Scientist: The target is an HPt domain-containing protein from Holophagaceae, possibly just one domain of it: MAEPERPNPPDHPEASLRLMGDFLQEVQTPLQYLGLNLSFLQHGCHRLARVLEAHHGAMGAYPPEVAERLRRVEEELDLPFLQDELPKVLAESMEGLATVTRIVAAMHAVNPGKGE

The site is a mostly helical surface with an adjoining loop. Our starting binder is an antibody Fv, numbered sequentially along each chain: VH: DVQLQESGPSLVKPSQTLSLTCSVTGDSITKDHWSWIRKFPGNRLEYMGYVNPRSYADYNPSLKSRISITRDTSKNQYYLDLNSVTTEDTATYYCANLLKEYWGQGTLVTVSA VL: DIVLTQSPATLSVTPGNSVSLSCRASQSIVNNLHWYQQKSHESPRLLIKFASGLESGIPSRFSGSGSGTDFTLSINSVETEDFGMYFCQQQLGDSVTFGGGTKLEIK

Modelled complex:
Amino acid sequence: MAEPERPNPPDHPEASLRLMGDFLQEVQTPLQYLGLNLSFLQHGCHRLARVLEAHHGAMGAYPPEVAERLRRVEEELDLPFLQDELPKVLAESMEGLATVTRIVAAMHAVNPGKGE
Amino acid sequence: DVQLQESGPSLVKPSQTLSLTCSVTGDSITKDHWSWIRKFPGNRLEYMGYVNPRSYADYNPSLKSRISITRDTSKNQYYLDLNSVTTEDTATYYCANLLKEYWGQGTLVTVSA
Amino acid sequence: DIVLTQSPATLSVTPGNSVSLSCRASQSIVNNLHWYQQKSHESPRLLIKFASGLESGIPSRFSGSGSGTDFTLSINSVETEDFGMYFCQQQLGDSVTFGGGTKLEIK
């Protein structure tokens, strides 16, 4: 008959909680990398938007046939929709990441993991 | 084992450009984020900025007008250029990867006439 | 920018006593708060990652707590090798800041 001895992971309650804490801590590093990537995308989208605004501000000085061609391309690619929606999708993605981070942090607070 | 080593001049004159190199061994800089941090004589740490895997850099707003962080993946090095230095830029400069917790030993740069 | 305010600026302690160091963030950083020790002529050394995660090789007398805006580093039974500077550091996305530091010195 197996003795209820619990010396080893993951059969030991304390060892299982410690493994969960270590796992939760290791998940937080990839979340930091995702945060960095989303920050880069946000900076990139802001810079692209500023370039487009500068072009639209200058469009009155373009030859009329050039300005009309550019407007047709912008309509074909649905540029106004993208300019309006991309910042929102990025903000929602950042909020989603923050939510996941809070969930992991709450679980980690209950299962803080190892020290050395 | 990963090692970061700062190199460059220890003395720079005011108004000149401070240029430092971080040489990285034991890991590739290509797919990660690499930072510069400095410590002033009063023991205050200041994050200066980073360069990312796309060679995009972002900087502490207080330095943005005069800082550049770049990289050369073929040499496995990244760089700090700080323009128009004053004596207030005297500090120990560290290269670091804050996500993997790699730090260089630091190099003291003194700015004086 | 997220400001980290550390207190006290200097903490004098007799070895064997316990201490707590405070770090307060200007806005919530959830648990994205890390603690470093820096001794004279050394690079910063990570002690605690993500508010409470003790790093490998760090003595168990060090512990961290807090979330949101208020964080604490505790040292039970301070040893002589513990004297030096302590910094908190946050990284939320690509926003990185350090606290002003707490000097832990012998009383």

Colleague: The structures and binding outcomes we discuss are all predictions, with no measurements behind them.

Scientist: Is VH Asp32Ile, in CDR-H1, likely to hurt the interaction?

Colleague: Yes, it is predicted to hurt badly. Asp32 hydrogen-bonds to target Tyr33 and rests against it, whereas the mutant cannot be placed reliably on the target. Isoleucine's side chain cannot make that bond, which may be why. Asp32 stays.

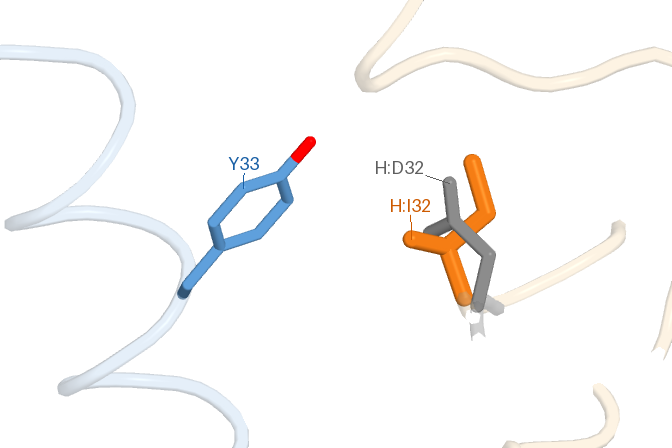
VH Asp32Ile beside target Tyr33, with the old side chain gray, the new one orange and the target blue. Dashes in these pictures mark polar contacts in a single prediction; the text follows the consensus of the predictions, so the two can differ.

Scientist: Could VL Ser52Val, in CDR-L2, weaken the interaction?

Colleague: Unlikely; it is predicted to strengthen it. Serine only grazes target His108, while valine nestles against His108, Ala109 and Pro112. A branched nonpolar side chain seems to suit this largely nonpolar patch. This becomes the current lead.

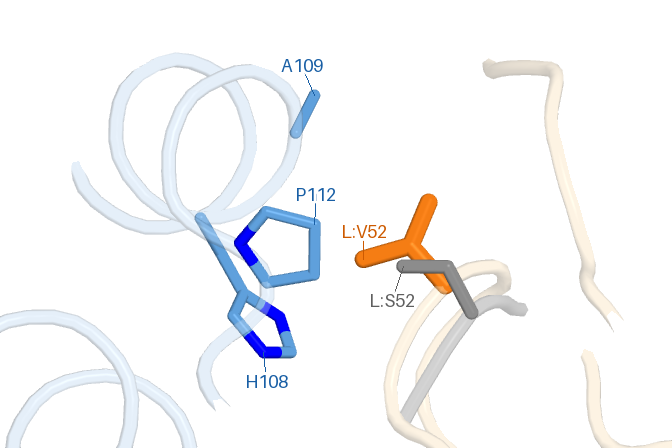
VL Ser52Val with target His108, Ala109 and Pro112.

Scientist: Will the target be bound less tightly after VH Arg54Trp, in CDR-H2?

Colleague: No, about equally tightly in the prediction. In the current lead, Arg54 has no lasting contact. Tryptophan lies against target Phe40, but the aromatic pairing brings no clear benefit, so arginine remains.

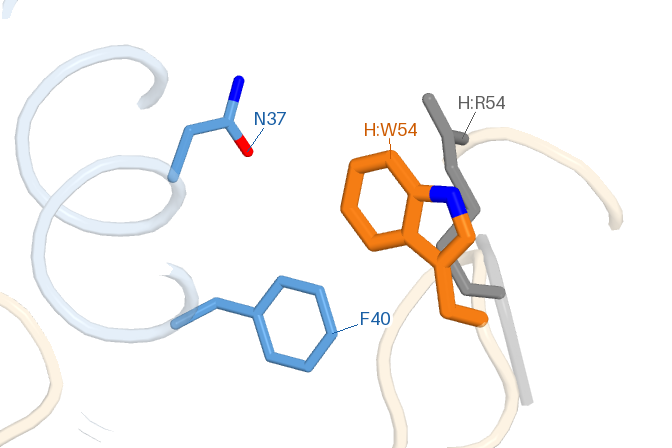
VH Arg54Trp with target Asn37 and Phe40.

Scientist: Does VL Asn32Tyr/Gly53Ser/Leu54Ile, spanning CDR-L1 and CDR-L2, bind more tightly than the current lead?

Colleague: No, computed binding is essentially unchanged. Asn32 and Gly53 only skim the target. Tyr32 now meets target Ala98, and Ser53 touches Ala105 and hydrogen-bonds to Gln28 and His108, but Ile54 gives up leucine's contact with target Lys114.

Nearby, VL Lys49 gains a hydrogen bond to target Gln32, and VL Phe50 reaches target Thr101. VL Asn31 leaves target Gln28 and Ala105, replacing VL Val30 against target Arg102. Gains and losses may cancel, and the set is dropped.

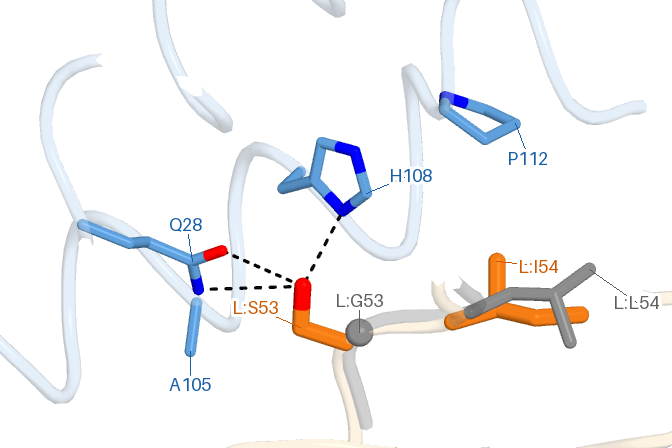
VL Gly53Ser/Leu54Ile with target Gln28, Ala105, His108 and Pro112, the old binder overlaid on the new pose.

Scientist: Does VL Val30Arg, in CDR-L1, bring stronger binding?

Colleague: No, predicted binding weakens. Valine sits against target Thr101 and Arg102, while arginine merely brushes Ala98. Lost packing, and perhaps a positive charge near Arg102, seem to outweigh a new hydrogen bond from VL Asp94 to target Ser39. Valine stays.

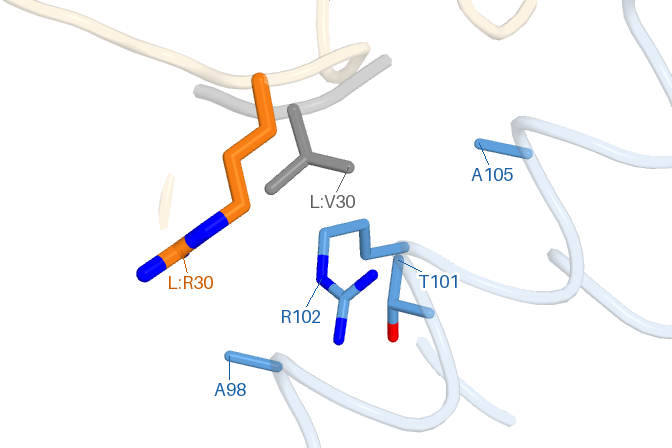
VL Val30Arg with target Ala98, Thr101, Arg102 and Ala105.

Scientist: Is VL Leu54Phe, in CDR-L2, likely to hurt the interaction?

Colleague: No, it is expected to stay about the same. Phenylalanine keeps leucine's contact with target Lys114 and adds a backbone hydrogen bond to target Gln25. That yields no evident advantage, and the mutation is set aside.

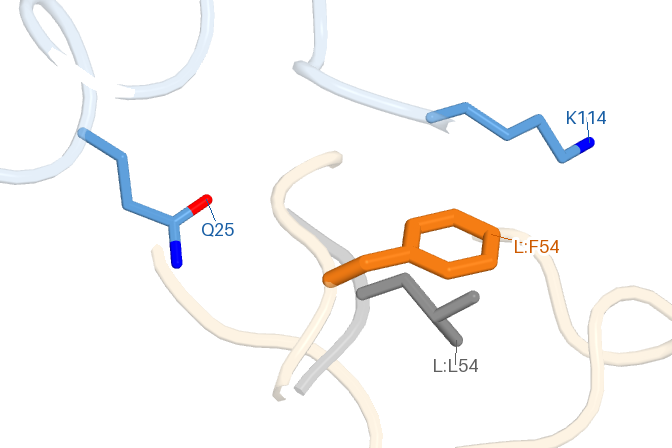
VL Leu54Phe with target Gln25 and Lys114.

Scientist: Could VL Asn31Trp, in CDR-L1, weaken the interaction?

Colleague: Yes, the prediction is weaker binding. Asparagine hydrogen-bonds to target Gln28 and touches Ala105. Tryptophan covers Ala105 and Ala109 but forfeits the bond, and VL Val52 loses target Pro112. The bulky ring may unsettle a good fit nearby, so Asn31 is retained.

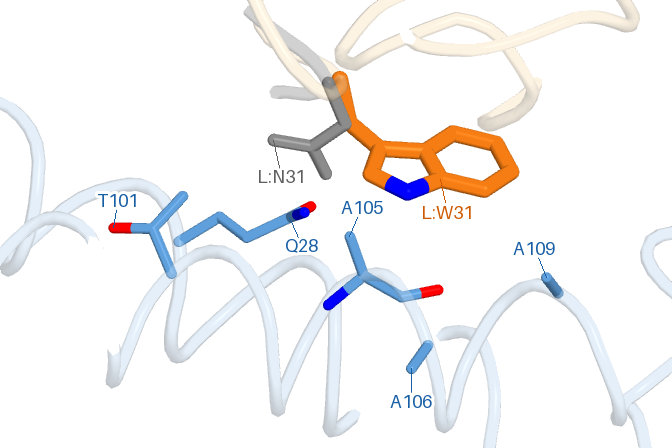
VL Asn31Trp with target Gln28, Ala105 and Ala109.

Scientist: Will the target be bound less tightly after VH Tyr56His/Leu99Tyr with VL Gly93Ile, in CDR-H2, CDR-H3 and CDR-L3?

Colleague: No, about as tightly, as modelled. VH His56 still meets target Phe40, and VH Tyr99 covers target Gln32, Tyr33 and Leu36 as leucine does. VL position 93 stays marginal. Hydrogen bonds form from VL Lys49 to target Thr29 and from VL Asp94 to target Ser39, but Asp94 loses its Ser39 packing and its bond to target His43. It looks like an even trade, and none is kept.

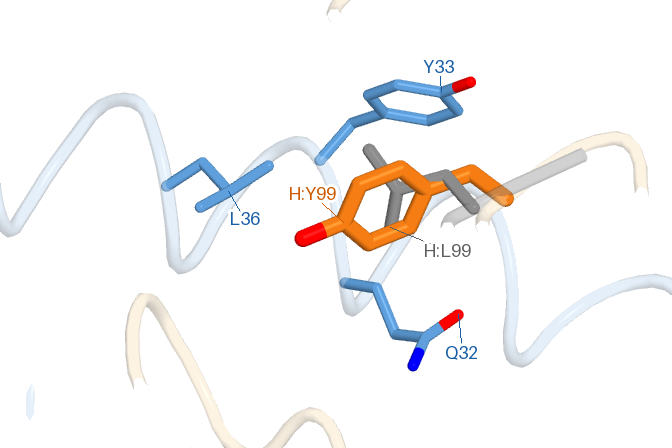
VH Leu99Tyr with target Gln32, Tyr33 and Leu36.

Scientist: Does the VL Val52Leu variant bind more tightly than the current lead?

Colleague: No, predicted binding hardly moves. Leucine holds target His108 and Ala109 but lets go of Pro112, suggesting that nonpolar contact with the first two matters most. Valine remains.

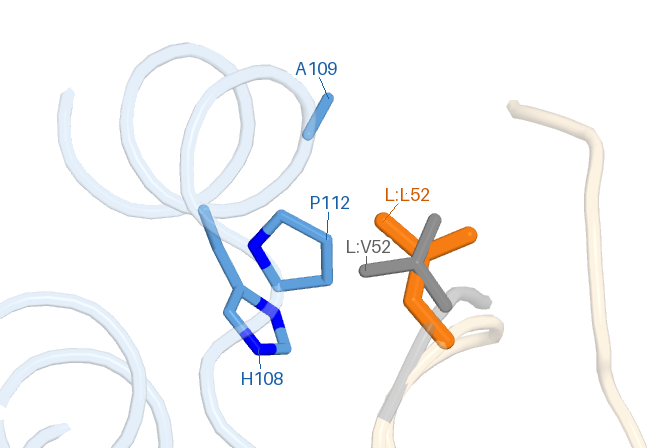
VL Val52Leu with target His108, Ala109 and Pro112.

Scientist: Does VL Val30Ile give stronger binding?

Colleague: Yes, stronger binding is predicted. Isoleucine preserves valine's contacts with target Thr101 and Arg102 and extends to Ala98. Its extra carbon probably adds reach while keeping the branched, uncharged character that arginine lacks. It joins VL Val52 in the current lead.

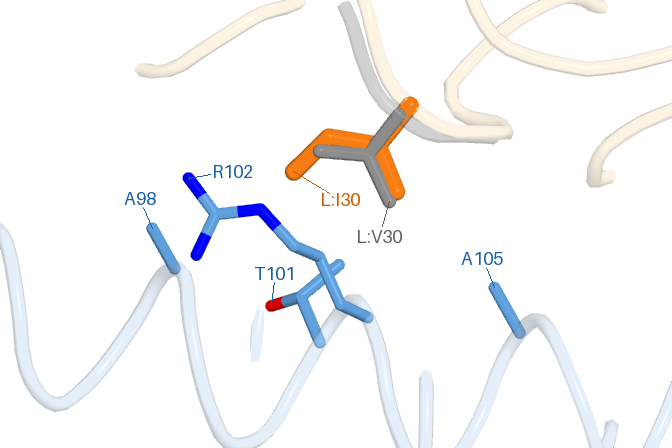
VL Val30Ile with target Ala98, Thr101, Arg102 and Ala105.

Scientist: Is VL Asp94Asn, in CDR-L3, likely to hurt the interaction?

Colleague: No, the computed interaction stays similar. The neutral amide still leans on target Ser39 but loses the hydrogen bond to His43. VH Tyr56 bonds to that histidine instead, and VH Tyr50 meets target Leu36, which may compensate. Asp94 is kept.

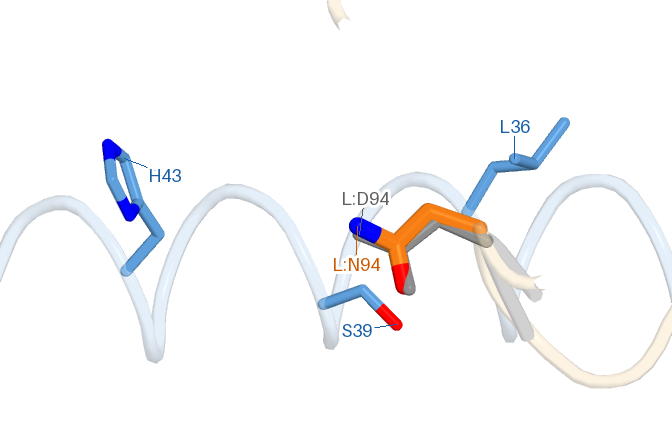
VL Asp94Asn with target Leu36, Ser39 and His43.

Scientist: Could VL Phe50Leu, in CDR-L2, weaken the interaction?

Colleague: Yes, it is expected to. Phenylalanine spans target Gln28 and Gln32, one helical turn apart, while leucine keeps only Gln28. A broad, flat ring probably bridges the glutamines better, and Phe50 stays.

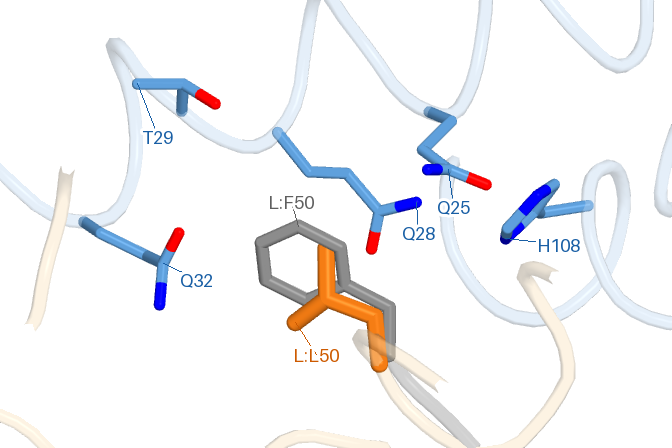
VL Phe50Leu with target Gln28, Gln32 and nearby residues.

Scientist: Will the target be bound less tightly after VL Leu54Phe, now that the current lead carries VL Ile30?

Colleague: No, about equally tightly by prediction. Here leucine only grazes target Gln25 and Lys114. Phenylalanine makes the same backbone bond to Gln25 and contact with Lys114 as in the earlier round. The contacts don't explain why that fails to help, and leucine remains.

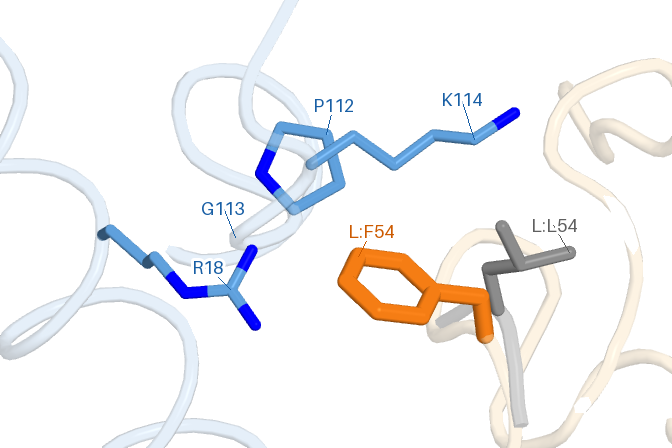
VL Leu54Phe with target Arg18, Pro112, Gly113 and Lys114.

Scientist: Does the VL Ser56Gly variant, also in CDR-L2, bind more tightly?

Colleague: No, modelled binding is essentially unchanged. Serine has no consistent partner, and glycine just skims target Gly115 and Glu116 at the chain's end. Removing the side chain apparently costs little, but the mutation is not carried forward.

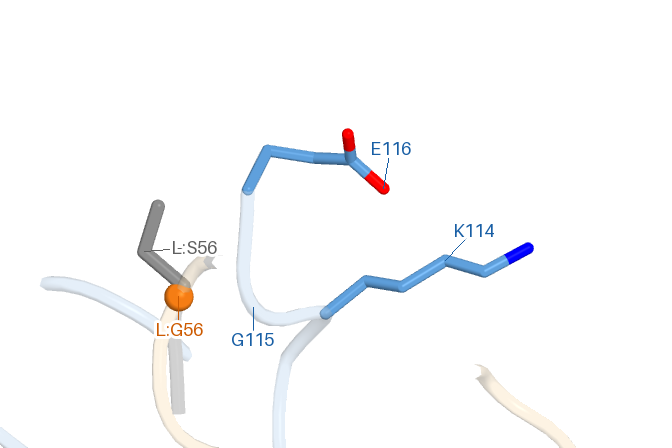
VL Ser56Gly with target Lys114, Gly115 and Glu116.

Scientist: Does VH His33Phe/Asp58Asn with VL Gln91Leu, in CDR-H1, CDR-H2 and CDR-L3, bring stronger binding than the current lead's?

Colleague: Yes, computed binding is stronger, and all three are kept. VH Phe33 lies against target Tyr33 and Leu36, as histidine does. VH position 58 has no stable contact either way, and VL position 91 goes from brushing target Gln32 and Leu36 to brushing Gln32 alone.

Meanwhile, VH Tyr50 gains contact with target Leu36, and VL His34 a hydrogen bond to target Gln32. Less polar surroundings may suit this stretch of helix, but the round cannot credit any single mutation.

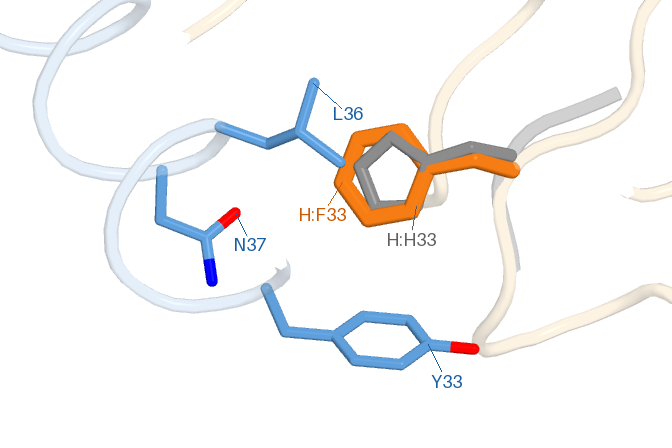
VH His33Phe with target Tyr33, Leu36 and Asn37.

Scientist: Which design is best overall?

Colleague: The one with VH His33Phe/Asp58Asn and VL Val30Ile/Ser52Val/Gln91Leu. It is predicted to bind far better than the start, with moderate confidence in the modelled interface: VH: DVQLQESGPSLVKPSQTLSLTCSVTGDSITKDFWSWIRKFPGNRLEYMGYVNPRSYANYNPSLKSRISITRDTSKNQYYLDLNSVTTEDTATYYCANLLKEYWGQGTLVTVSA VL: DIVLTQSPATLSVTPGNSVSLSCRASQSIINNLHWYQQKSHESPRLLIKFAVGLESGIPSRFSGSGSGTDFTLSINSVETEDFGMYFCQQLLGDSVTFGGGTKLEIK

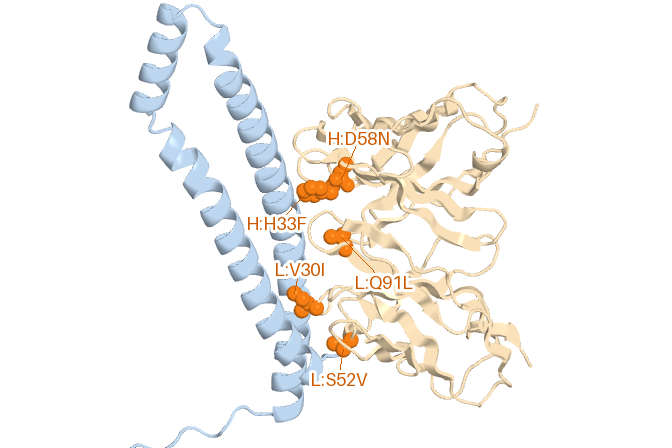
The final complex, with the target pale blue, the binder pale orange and the mutated side chains as orange spheres.

Scientist: So what does this target want from a binder?

Colleague: The predictions favor nonpolar or aromatic side chains at VH 33, 50 and 99 around target Tyr33 and Leu36, and a ring at VL 50 across target Gln28 and Gln32. They favor branched nonpolar residues on the helix near the target's end: isoleucine at VL 30 against target Ala98, Thr101 and Arg102, and valine or leucine at VL 52 against target His108 and Ala109. They also favor keeping polar partners, above all VH Asp32 for target Tyr33, and VL Asn31 for target Gln28.

They argue against isoleucine at VH 32, tryptophan at VL 31, arginine at VL 30 and leucine at VL 50. Extra aromatic contact at VH 54 or VL 54 brings no predicted gain.